# Fitting a Nanobody to a Helical Face of an HDOD Domain

The target is an HDOD domain-containing protein from Planctomycetota. The face in question poses a mixed chemical problem. Phe83 and Pro90 offer greasy surface, but Asn21, Asn79, Asn86 and Thr87 want polar partners, and Arg17 and Arg80 bring positive charge. A binder must bury the first group without stranding the others.

Target sequence: MAVSSIFRQPRKPKILRSELNQFIIMLRASDVSLIQFGQAIAKHPVVLKQILRTANSSLTGSAVEITEASHAVLFLGTNRVIFLLNTLPPEIIEEDLLSDGDSVVKKT

The binder is a nanobody, numbered sequentially along the chain shown rather than by an antibody scheme.

Starting nanobody: QVQLVESGGGLVQAGGSLRLSCAASGSIVSFFVMGWYRQAPGKQRELVAAIDEEGFTRYADSVKGRFTLSRDNAKNTVYLQMNSLKPEDTAVYYCNVRYLDSYWGQGTQVTVSS

In the starting model, the CDR2 residues Ala50, Asp52, Phe56 and Arg58 gathered around target Phe83, while Glu54 paired with target Arg80 and hydrogen-bonded to target Asn79. From CDR3, Arg98 reached target Asn86, and the backbone of Leu100 hydrogen-bonded to target Asn21. The structures were predicted, and each verdict on binding was computed from the interfaces they showed, not measured at the bench. Every step changed the template, the best design so far, and a variant replaced it only if predicted to be better.

## Step 1: D52E

This replacement lengthened an acidic side chain in the middle of CDR2. The variant was predicted to bind worse, so the template stayed. Asp52 had packed against target Phe83, and no reliable placement emerged for Glu52. The charge was unchanged, so the extra length may have been the difficulty.

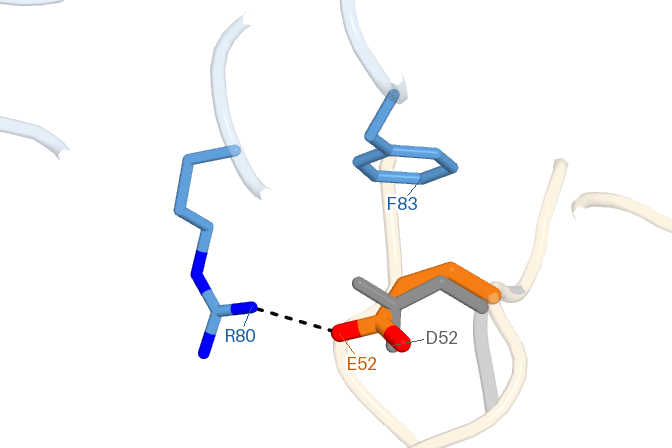
D52E, with target residues Arg80 and Phe83 in blue, the old side chain in gray and the new one in orange. Here and below, any dashes link polar atoms that lie close in one sampled model; the text goes by what most predictions agree on, which may be fewer bonds.

## Step 2: T57L + L100T + Y103L

One replacement fell in CDR2 and two in CDR3. Together they were predicted to destabilize the complex, and the template was kept. Thr57 had only grazed target Phe83 and Tyr103 had no steady partner, but Leu100 had packed on target Ile25 as well as making its backbone hydrogen bond to target Asn21. None of the new contacts could be placed with confidence. Thr100 offers less greasy surface than leucine, which may have contributed, though the three effects cannot be separated.

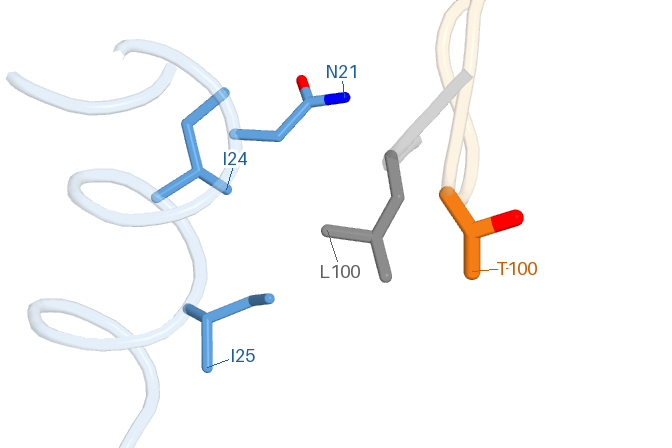
L100T laid onto the earlier design's pose, near target residues Asn21, Ile24 and Ile25.

## Step 3: T57I + R58K + Y99G + D101N

Two neighbors in CDR2 and two residues in CDR3 changed at once. The modelled interface improved, and this variant became the template. Lys58 kept the packing on target Phe83 and a hydrogen bond to target Thr87, but gave up Arg58's bond to that residue's backbone. Ile57 still only brushed Phe83. Gly99 lightly touched target Asn86, Asn101 moved from the edge of target Asn21 to that of Leu97, and the binder's Gln44 now packed on target Glu91. Removing the negative charge at 101 may have eased its approach to greasy Leu97, but no single replacement can claim the gain.

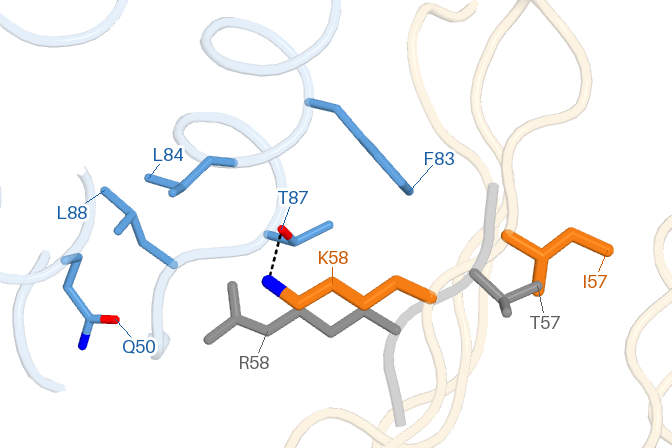
R58K and T57I, beside target residues Phe83, Thr87, Leu84, Leu88 and Gln50.

## Step 4: A50T

Here a small CDR2 side chain became a slightly larger, polar one. The variant was predicted to bind far worse and was set aside. Ala50 had packed on target Phe83; Thr50 had no dependable contact there. The added bulk was probably unwelcome in a spot that alanine filled.

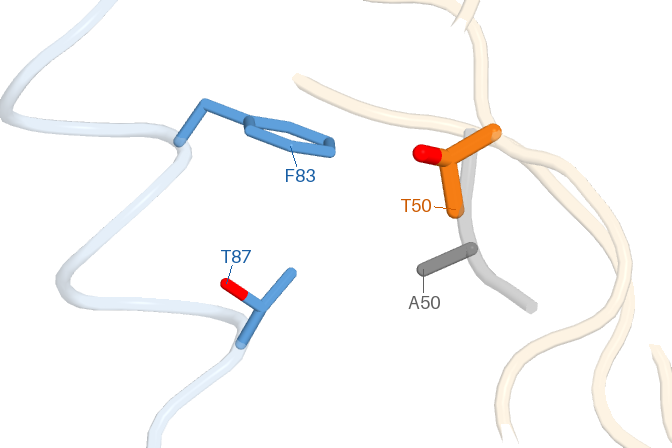
A50T, near target residues Phe83 and Thr87.

## Step 5: L100I + S102F + Y103F

All three replacements lay in CDR3. They were predicted to destabilize the complex severely, and the template remained. Leu100 had packed on target Asn21 and hydrogen-bonded to it through its backbone, Ser102 had skimmed target Arg17, and Tyr103 had packed on target Ser103. None of these contacts was confidently recovered. Phe102 put a large aromatic ring where a small polar group had been, a plausible but unisolated cause.

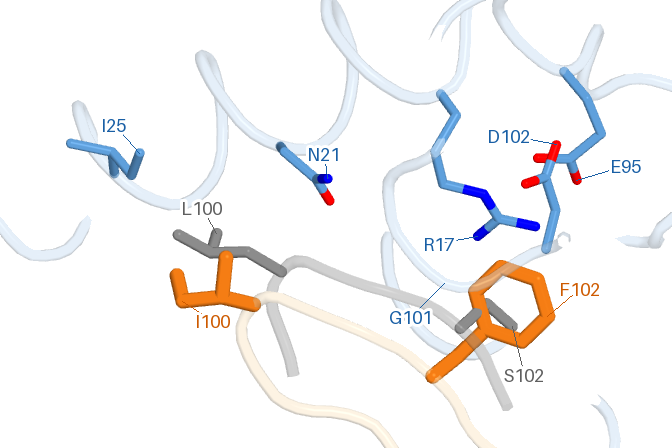
L100I and S102F, among target residues Arg17, Asn21, Ile25, Glu95, Gly101 and Asp102.

## Step 6: D52V

At position 52, a greasy side chain took the place of the acid. The modelled interface deteriorated sharply, and the template was retained. Asp52 had by now formed a salt bridge with target Arg80 while packing on Phe83. Valine carries no charge to answer that arginine, which likely explains much of the loss.

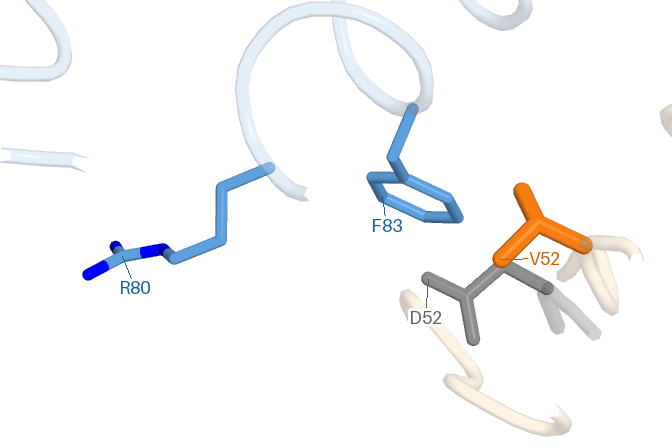
D52V, with target residues Arg80 and Phe83.

## Step 7: A50V

This was a modest enlargement of Ala50, without added polarity. It was predicted to bind far worse, leaving the template in place. The packing on target Phe83 again lost its confident placement. Since Val50 is greasy, polarity cannot be the whole story at this position; size fits both results better.

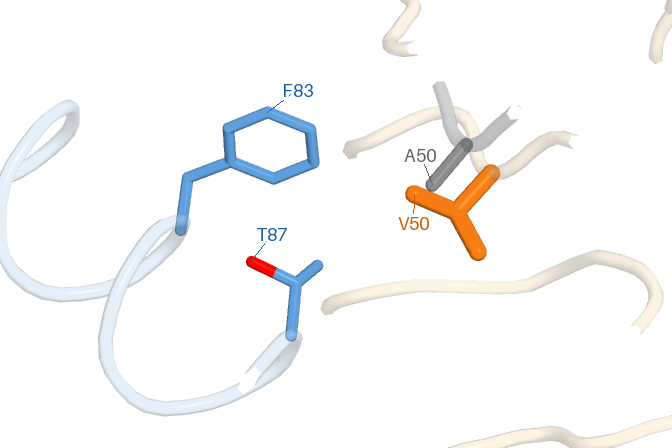
A50V, near target residues Phe83 and Thr87.

## Step 8: A50Y

The same position now received a large aromatic side chain. The complex was predicted to be strongly destabilized, and the template did not change. Tyrosine could in principle stack on target Phe83, yet no trustworthy contact appeared. As with threonine and valine, excess bulk is the simplest inference.

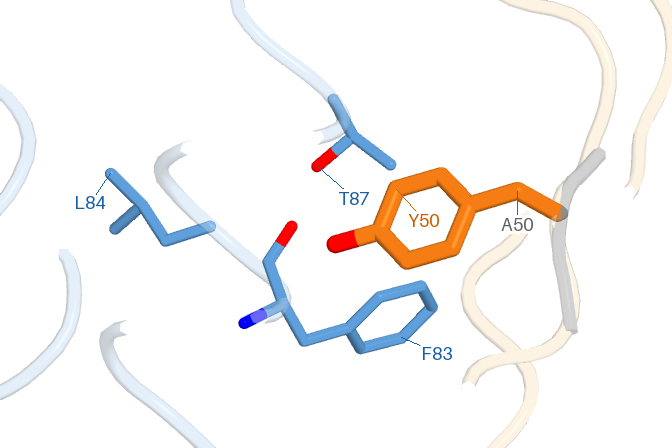
A50Y laid onto the earlier design's pose, near target residues Phe83, Leu84 and Thr87.

## Step 9: F56M

In CDR2, a rigid aromatic ring gave way to a flexible, greasy chain. The variant was predicted to bind better and became the template. Met56 kept Phe56's packing on target Arg80 and Phe83, but the whole pose shifted. Binder Arg45 gained packing on target Pro90 and Asn101 on Leu97, while packing by Phe32 on Arg28, Glu54 on Asn79 and Leu100 on Asn21 weakened or disappeared. Methionine's flexibility may have allowed the new arrangement.

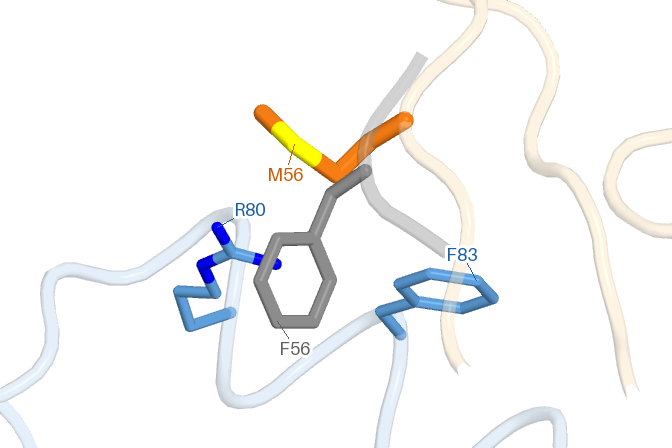
F56M, with target residues Arg80 and Phe83.

## Step 10: E54L + N101I + S102Q

One CDR2 residue and two CDR3 residues were replaced. The modelled interface became far worse, so the template stood. This happened despite some new contacts: Leu54 packed on target Asn79, Gln102 hydrogen-bonded to target Glu95, and binder Phe32 regained target Arg28. Against that, residue 101 exchanged target Leu97 for Ser99, Arg98 lost its hydrogen bond to target Asn21, and Arg45 lost Pro90. Moving a greasy side chain from Leu97 to a polar serine looks like a poor trade, though the blame may be shared.

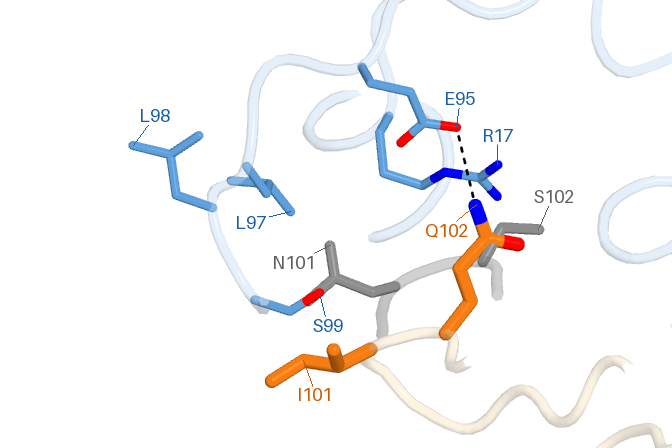
S102Q and N101I, among target residues Arg17, Glu95, Leu97, Leu98 and Ser99.

## Step 11: E54D

This replacement shortened the acid at position 54 and kept its charge. It was predicted to bind worse, and the template was unchanged. Both Glu54 and Asp54 made only slight contact with target Asn79, so the contacts do not explain the result.

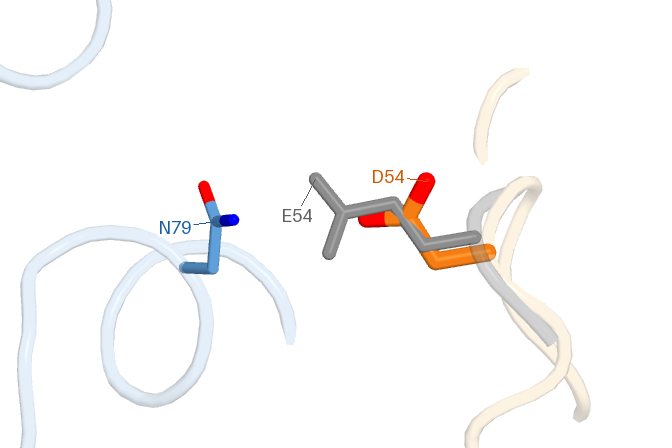
E54D, beside target residue Asn79.

## Step 12: D52H + K58Q + S102Y

Two CDR2 residues and one in CDR3 changed together. The variant was predicted to bind far worse, and the template was kept. Asp52 and Lys58 had both packed on target Phe83, Lys58 had also hydrogen-bonded to Thr87, and Ser102 had brushed Arg17 and Glu95. No replacement settled into a clear contact. The set removed two charges and added a bulky ring, any of which could have hurt.

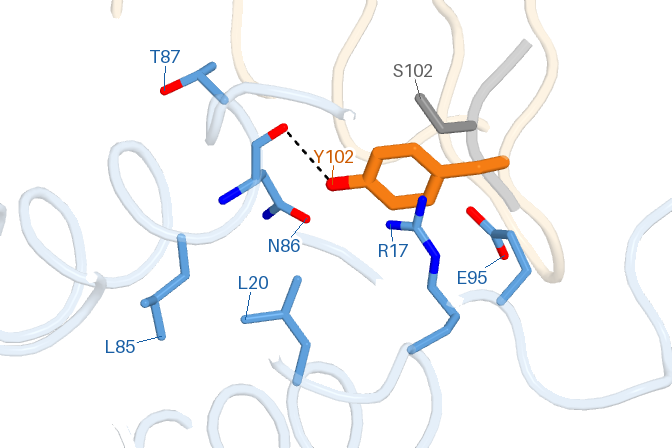
S102Y, among target residues Arg17, Leu20, Leu85, Asn86, Thr87 and Glu95.

## Step 13: F32Y + I57V + N101L + S102Y

These replacements spanned all three CDRs. Together they were predicted to destabilize the complex greatly, and the template held. Phe32 had grazed target Arg28 and Asn86, Ile57 had grazed Phe83, and Asn101 had packed on Leu97; none of the new side chains was placed reliably. Tyr102 again brought a bulky ring to a small residue's place, which makes it a suspect but not a proven cause.

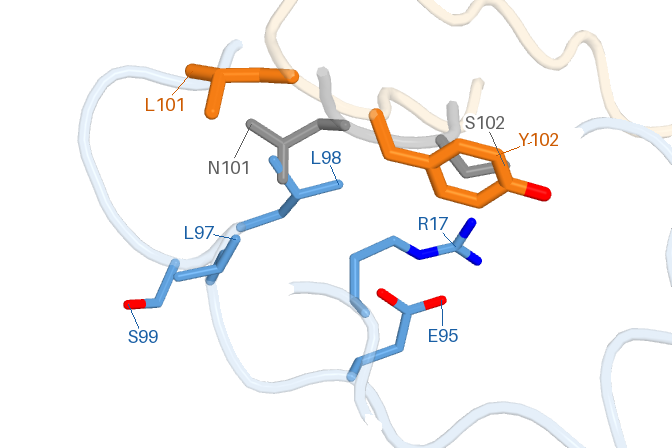
S102Y and N101L, among target residues Arg17, Glu95, Leu97, Leu98 and Ser99.

## Step 14: K58S + R98L + S102A

Here a lysine, an arginine and a serine all gave way to smaller or less polar side chains. The modelled interface deteriorated badly, and the template was not replaced. Although Arg98 sat near the like-charged target Arg17, it had hydrogen-bonded to target Asn21 and Asn86. Leucine's side chain cannot make such bonds, a likely part of the loss alongside the shortened residue 58.

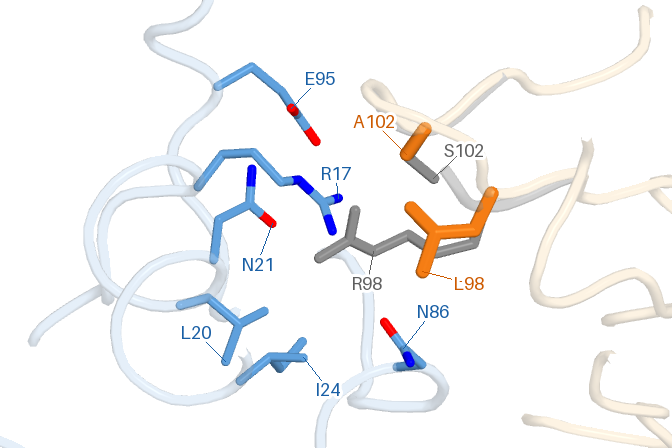
R98L and S102A laid onto the earlier design's pose, among target residues Arg17, Leu20, Asn21, Ile24, Asn86 and Glu95.

## Step 15: D52N + E54A + M56R

Three CDR2 residues changed, removing two negative charges and adding a positive one. The variant was predicted to bind far worse, and the template carried on. Met56 had packed on target Arg80 and Phe83, and Asp52 on Phe83. Placing Arg56 near Arg80 while stripping away nearby acids probably created repulsion, though the shares are unknown.

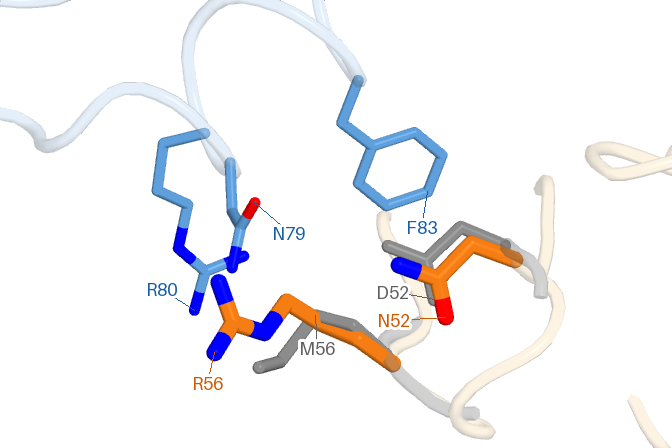
M56R and D52N laid onto the earlier design's pose, with target residues Asn79, Arg80 and Phe83.

## Step 16: V29R

This CDR1 replacement exchanged a greasy side chain for a charged one. It was predicted to stabilize the complex, and the variant became the template. Neither Val29 nor Arg29 had a steady target contact, so the modelled contacts offer no explanation.

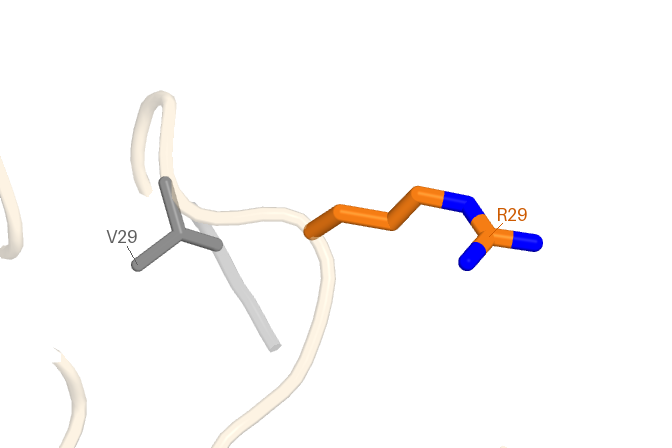
V29R in CDR1, with no target residue close enough to be drawn.

## Step 17: F32Y + L100M + N101L

One CDR1 residue and two CDR3 residues were replaced. The modelled interface improved, and the variant became the template. Tyr32 packed on target Arg28 and Asn86, which Phe32 had only grazed. Met100 kept the backbone hydrogen bond to target Asn21 and added packing there. Leu101 extended the contact with Leu97 to Leu98, Ser99 and Val104, a mostly greasy patch that plausibly suits leucine better than asparagine. F32Y and N101L had also been part of step 13, so their effect seems to depend on the company they keep.

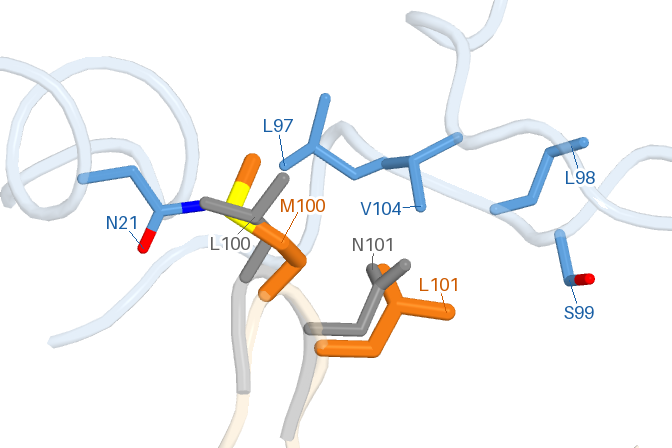
N101L and L100M, among target residues Asn21, Leu97, Leu98, Ser99 and Val104.

## The final design

The last template was the overall best, predicted to bind far better than the starting nanobody.

Final nanobody: QVQLVESGGGLVQAGGSLRLSCAASGSIRSFYVMGWYRQAPGKQRELVAAIDEEGMIKYADSVKGRFTLSRDNAKNTVYLQMNSLKPEDTAVYYCNVRGMLSYWGQGTQVTVSS

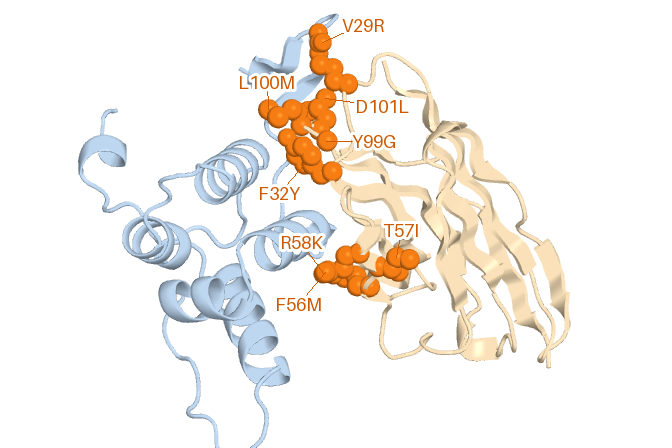
The whole final complex, with the target in pale blue, the binder in pale orange and the side chains that differ from the start as orange spheres.

## What this target wants from a binder

The predictions favor a compact CDR2 around target Phe83. Position 50 should stay alanine: threonine, valine and tyrosine, each tried alone, were all much worse. Position 52 favors aspartate, since both a longer acid and an uncharged valine lost ground. Position 56 suits flexible, greasy methionine, while arginine there appeared only in a failing group. At 58, lysine did well within a group, and the groups that replaced it with glutamine or serine did not. Glu54 is worth keeping, although its contact is slight.

In CDR3, Arg98 appears valuable for its hydrogen bonds to target Asn21 and Asn86. Position 100 seems to favor leucine or methionine over threonine or isoleucine, and leucine at 101 can cover the greasy patch around target Leu97, given compatible neighbors. Ser102 is best left alone: every group that changed it failed, though it was never tested by itself. In CDR1, Tyr32 offers packing on target Arg28 and Asn86, while the benefit of Arg29 remains unexplained.

Above all, the predictions advise against bulk at 50, lost negative charge at 52 and lost hydrogen bonding at 98, with the last resting on grouped evidence.